Tuning a helical minibinder against the putative toxin RelG

A phenylalanine on a short helix is the most distinctive residue of this site on RelG, a putative toxin from Desulfobacteraceae. A proline, an alanine and a histidine share its helix, with a strand to one side and a lysine- and arginine-bearing helix to the other. The starting design, 68 residues long, laid two helices across this surface. All structures here were computed, and every verdict on binding came from a prediction about the interface, not from a measurement.

Target sequence: MYRVSFTPVAAEMFHSLHPDIRKEIKAATKELYNNPWLGKHLEDCLASFYSLRVKRYRIIYKVDNEKRIVVVCAIGHRRDVYDVASELL

Starting binder: MSRAERLDAQIATFATEAAQLAALIARLKRDVKDGKGSRKDLLFDIDLFEETRAIRLQVVEEIKKERQ

Co-folded model of the target and the binder:
Amino acid sequence: MYRVSFTPVAAEMFHSLHPDIRKEIKAATKELYNNPWLGKHLEDCLASFYSLRVKRYRIIYKVDNEKRIVVVCAIGHRRDVYDVASELL
Amino acid sequence: MSRAERLDAQIATFATEAAQLAALIARLKRDVKDGKGSRKDLLFDIDLFEETRAIRLQVVEEIKKERQ
């Protein structure tokens, strides 16, 4: 099984989420524990990232197969989150 | 970059991020003490971020053993 961990940036983003979506985001990250490939593999300059859809929100994450860890790098509205992911490069 | 250099960089990154998570957790604990925001939401986030920090430290120790 994989462990799921947040970067400090992603943790701050999670903390800023509206209460309505917080439990759903946490539940979605738990699904990555068993299947880290559930998200869409992003393309081009963002190819190191995956994106998991949770309603209008996206969870941007990386997978380290060697250490069996998923690192959540960003969480946000689909409108904004890919610009945020580009800044993480 | 050598394997040893990659592992050292991973240790540094994860350790730095663990410290940054500790600072965030401390801020949230102060918010609980000060009665700021929602107590339930703060405690939920503190618990989650304590778990994520612990995982970061676990990975650091695993990498250190691999490096030996």

Each trial made its swaps in the best design so far and was compared with that design.

Trial 1. R27→M replaced an arginine on the binder's first helix that formed a salt bridge with the target's E12. Predicted binding was much weaker. Methionine found no steady partner, and the binder's F14 lost its contact with target I69. Removing a positive charge near E12 may have been the cost, though the contacts alone did not establish that. The swap was dropped.

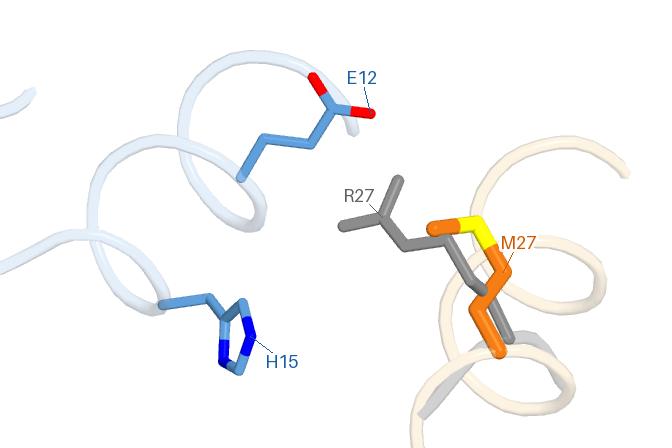
R27→M beside target E12 and H15, with the old side chain in gray, the new one in orange and target residues in blue. Throughout, dashed lines are the polar contacts of just the one model drawn; the description keeps to bonds found in a majority of the models.

Trial 2. L21→Y changed a first-helix leucine that rested against the target's P8. Predicted affinity fell sharply, and the swap was discarded. The variant could not be placed on the target with confidence, so there were no new contacts to read. Plausibly, a rigid aromatic ring was too bulky for the space beside the proline.

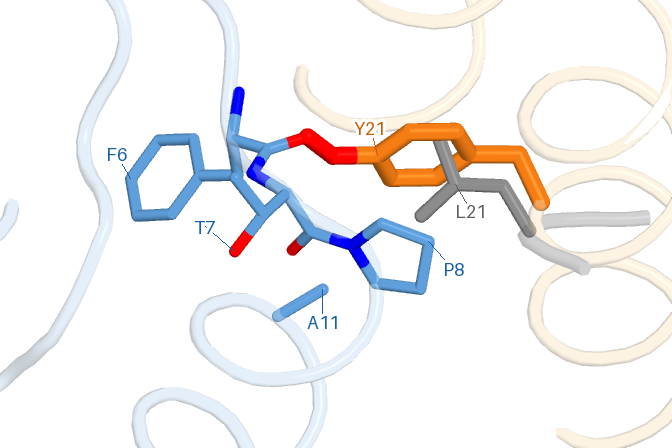
L21→Y with target F6, T7, P8 and A11.

Trial 3. D45→F/L48→Q altered the second helix. D45 had touched target F14, hydrogen-bonded to H15 and paired with R22, while L48 lay against target F6, F14 and K26. The pair was predicted to be strongly deleterious and was not kept. The binder shifted, with F45 meeting target F6, F14, I25 and K26, and Q48 touching F6 and hydrogen-bonding to Y33. The new ring may have pushed into the patch that L48 had covered, but neither swap could be blamed separately.

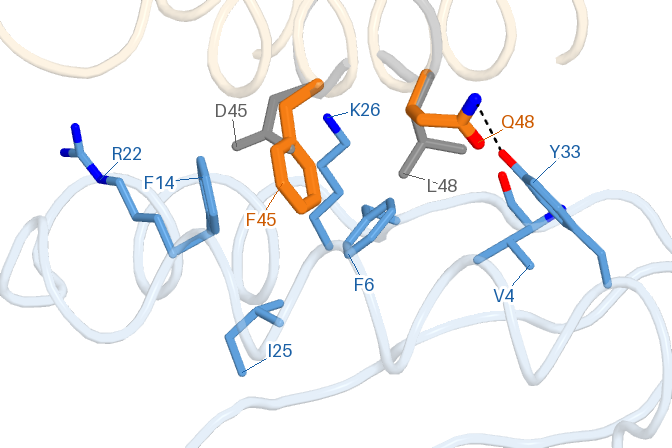
D45→F/L48→Q, with the old binder laid onto the new pose, among target V4, F6, F14, R22, I25, K26 and Y33.

Trial 4. L21→I/I63→V exchanged aliphatic residues facing the target's P8 and, late in the second helix, its K67. Predicted binding was essentially unchanged, so the starting design stayed. Both replacements kept the same partners, suggesting that these contacts did not need an exact side-chain shape.

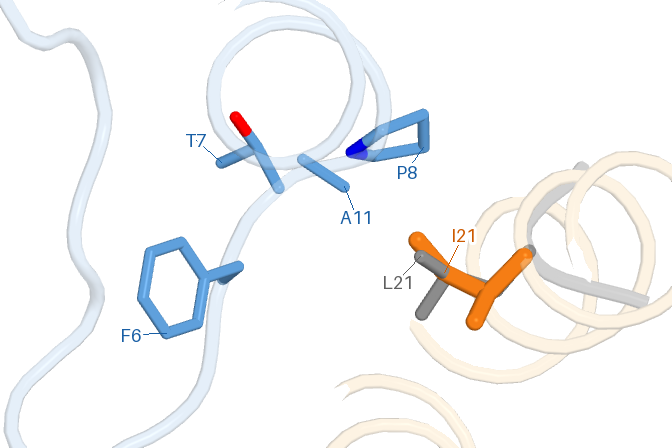
L21→I with target F6, T7, P8 and A11.

Trial 5. T52→S removed a methyl group midway along the second helix, where threonine hydrogen-bonded to the target's S5 and the backbone of F6. Predicted binding was stronger. Serine kept the bond to F6 and sat against both residues, although the bonds to S5 disappeared. Binder I55 and V59 picked up target I69 and K67, respectively, while some contacts went, including binder E62's salt bridge to target R3. The smaller side chain probably let the helix settle better against the strand. This became the best design so far.

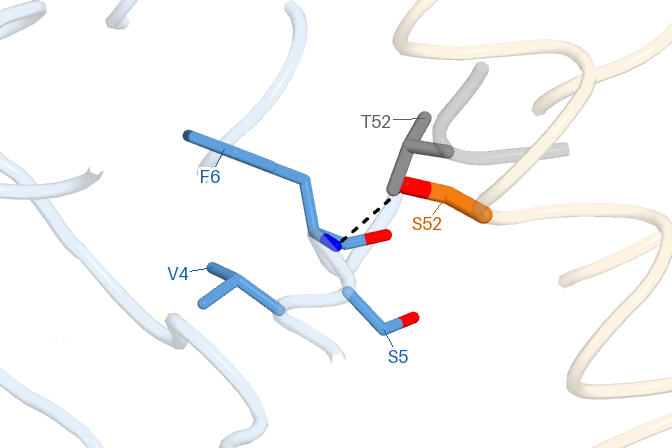
T52→S next to target V4, S5 and F6.

Trial 6. R27→K put a different basic residue in place of the arginine paired with target E12. The swap was predicted to be neutral and was left out. Lysine made no steady contact, so the salt bridge itself looked dispensable. Since methionine had fared so poorly, a positive charge in the vicinity may have been what counted, although the two were tested in slightly different binders.

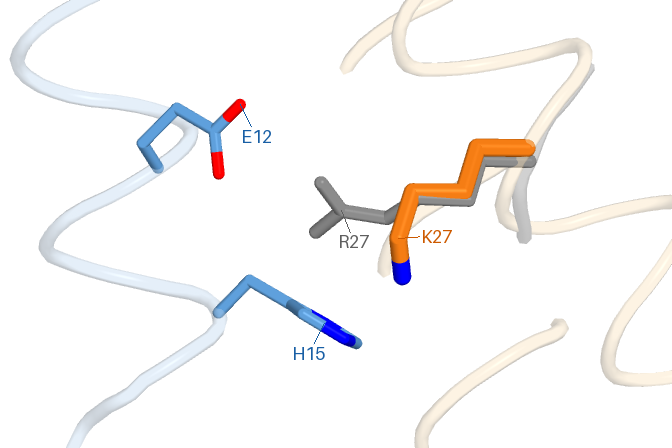
R27→K near target E12 and H15.

Trial 7. L28→H replaced the first-helix leucine that leaned on the target's H15. The result was a large predicted loss, and leucine stayed. The new histidine still touched H15 and even hydrogen-bonded to it, but binder F49 lost target F14 and H15, and binder L24 moved from A11 to P8. The polar ring seemed to disturb the neighboring hydrophobic packing, at a cost its hydrogen bond could not repay.

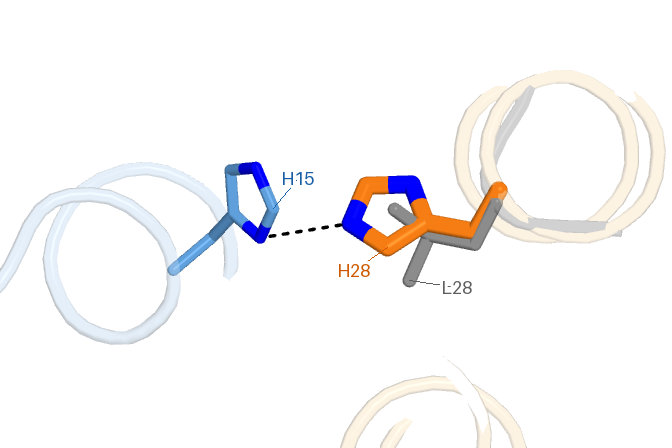
L28→H with target H15.

Trial 8. R56→H/I63→D changed the later part of the second helix. R56 had hydrogen-bonded to target S5 and the backbone of F6, and I63 by now had no steady partner. Predicted affinity rose. H56 kept the bond to S5, and D63 formed a salt bridge with target K67. Binder E62 regained target R3, and binder S52 added a backbone hydrogen bond with S5. A more acidic helix plausibly suited the target's R3 and K67, but the credit could not be divided between the swaps. Both were carried forward into the new best design so far.

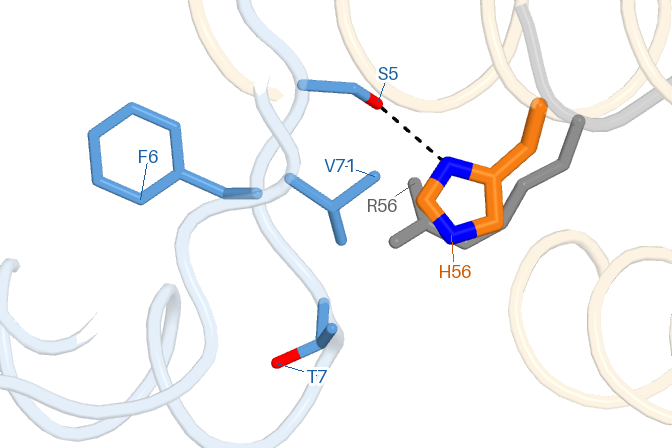
R56→H alongside target S5, F6, T7 and V71.

Trial 9. L21→A/E51→Q shortened the leucine on target P8 and neutralized a second-helix glutamate that only grazed target Y33. Predicted binding held level, and neither swap was adopted. Alanine scarcely reached P8, and glutamine had no steady partner. Position 21 apparently tolerated lost bulk far better than an added ring.

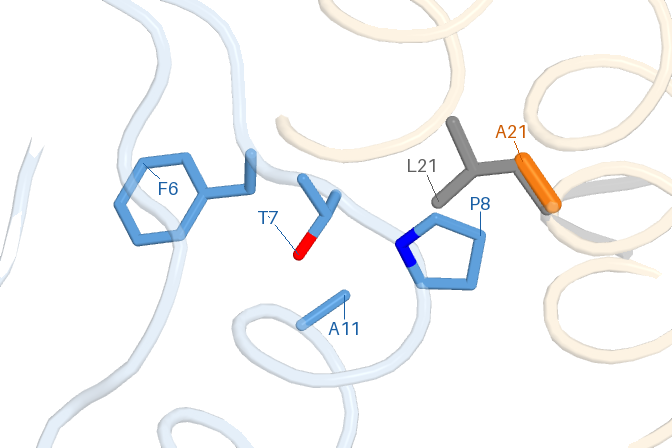
L21→A with target F6, T7, P8 and A11.

Trial 10. F49→D replaced the second-helix phenylalanine that covered the target's A11, F14 and H15. This was predicted to weaken binding severely and was rejected. No reliable bound arrangement emerged. The likely reason was that a short, charged side chain would have to shed water in a largely nonpolar spot while giving little packing in return.

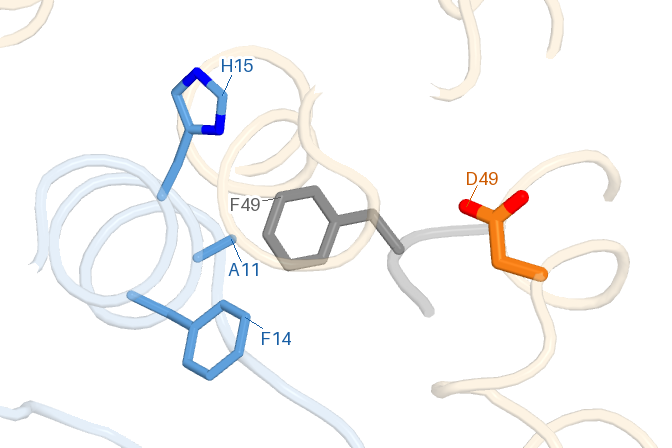
F49→D, with the variant laid onto the earlier design's pose, beside target A11, F14 and H15.

Trial 11. E17→D shortened a first-helix glutamate lying against target T7 and P8. Predicted affinity hardly moved, so glutamate remained. Aspartate still reached P8 but not T7, which suggested that the T7 contact contributed little.

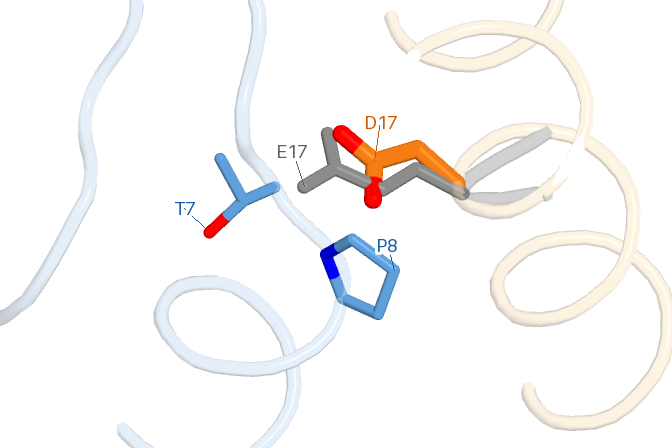
E17→D next to target T7 and P8.

Trial 12. E51→K/E62→M removed two acids from the second helix, one just brushing target Y33 and the other salt-bridged to target R3. There was no clear predicted gain or loss, and the pair was set aside. K51 made no steady contact, while M62 lay against target K67. Either that packing offset the missing salt bridge, or the bridge had been worth little.

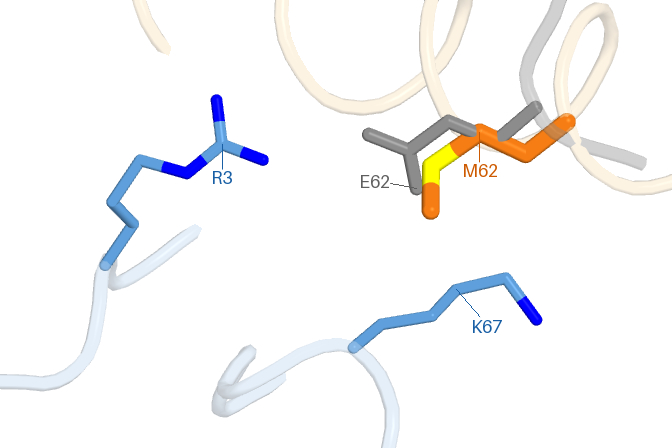
E62→M with target R3 and K67.

Trial 13. F49→L put an aliphatic residue in place of the ring over target A11, F14 and H15. Predicted binding was about as strong as before, and the swap was not retained. Leucine touched only A11. Binder D41 also lost target R22, while binder R3 and Q10 reached target E66 and D64, respectively. Set beside the aspartate result, this suggested that position 49 needed hydrophobic character more than an aromatic ring.

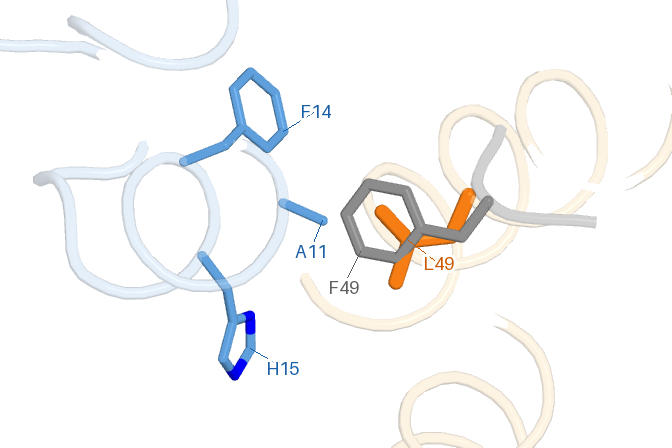
F49→L beside target A11, F14 and H15.

Trial 14. D41→L/D45→S removed the two aspartates early in the second helix that paired with target R22; D45 also touched target F14 and hydrogen-bonded to H15. The combination was predicted to be neutral and went no further. L41 met target P19, and S45 preserved the bond to H15. The salt bridges thus seemed replaceable, which made bulk at 45 or polarity at 48 a likelier explanation for trial 3.

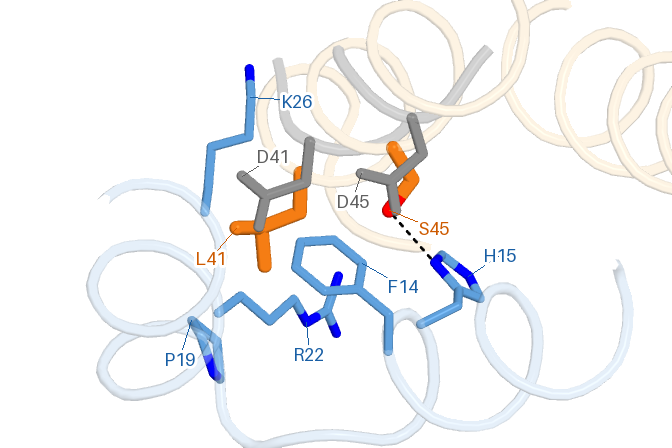
D41→L/D45→S among target F14, H15, P19, R22 and K26.

Trial 15. L48→W enlarged the second-helix leucine that sat on target F6 and F14. Predicted affinity stayed about the same, so leucine was kept. Tryptophan held both contacts, extended to target K26, T29 and K30, and hydrogen-bonded to Y33. There was evidently room for it, but the contacts did not explain why the wider footprint brought no benefit.

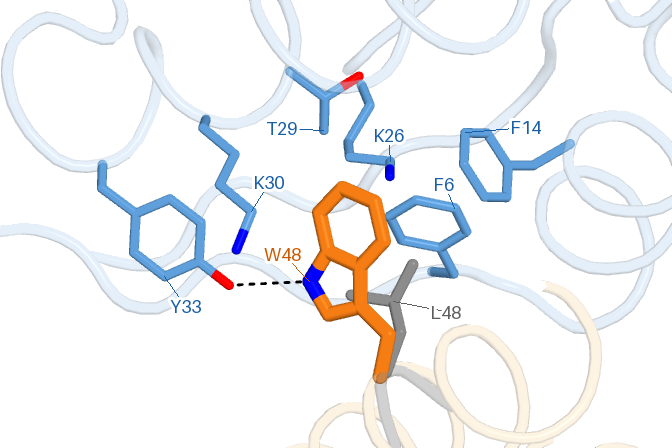
L48→W with target F6, F14, K26, T29, K30 and Y33.

Trial 16. F44→D replaced a second-helix phenylalanine that lay against target F14 and K26. Predicted binding was little altered, and the swap was not taken up. Aspartate only skimmed K26, and binder D41 lost its salt bridge and backbone hydrogen bond with target R22. Position 44 probably lay nearer the rim than 49, where water and the target's basic residues could accommodate an acid.

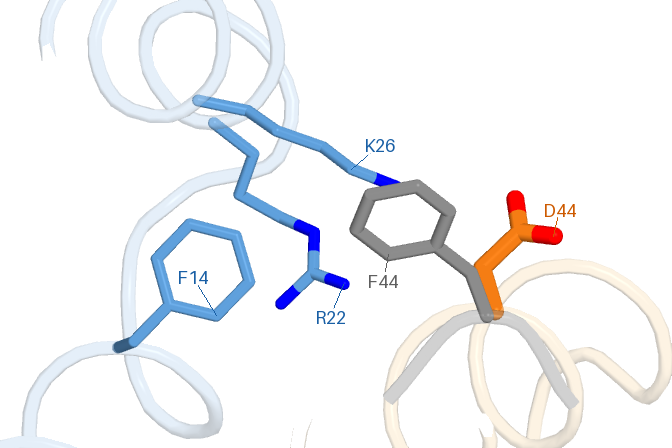
F44→D near target F14, R22 and K26.

The best design overall was the one from trial 8, carrying T52→S/R56→H/I63→D. Its predicted binding was much stronger than that of the starting design, and its interface was modelled with confidence.

Final binder: MSRAERLDAQIATFATEAAQLAALIARLKRDVKDGKGSRKDLLFDIDLFEESRAIHLQVVEEDKKERQ

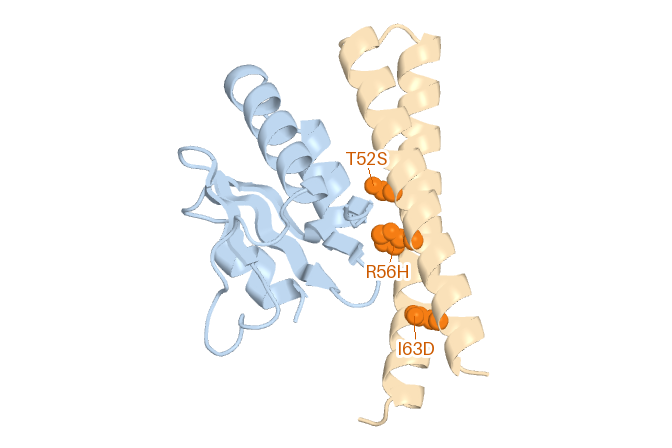
The final complex, with the target in pale blue, the binder in pale orange and side chains that differ from the start as orange spheres.

Taken together, the predictions favored a hydrophobic center over the target's F6, A11, F14 and H15. On the binder, that meant leucine at 28, phenylalanine or leucine at 49, and leucine or tryptophan at 48. They also favored a small or medium aliphatic residue at 21 against target P8, a basic residue at 27 near target E12, and aspartate or serine at 45 to hydrogen-bond with target H15.

The predicted gains came along the second helix: serine at 52 against the target's strand, then histidine at 56 together with an aspartate at 63 facing target K67. Binder positions 17, 41, 44, 51 and 62 accepted the swaps tried there. The changes to avoid, on these predictions, were tyrosine at 21, methionine at 27, histidine at 28, aspartate at 49, and phenylalanine at 45 combined with glutamine at 48.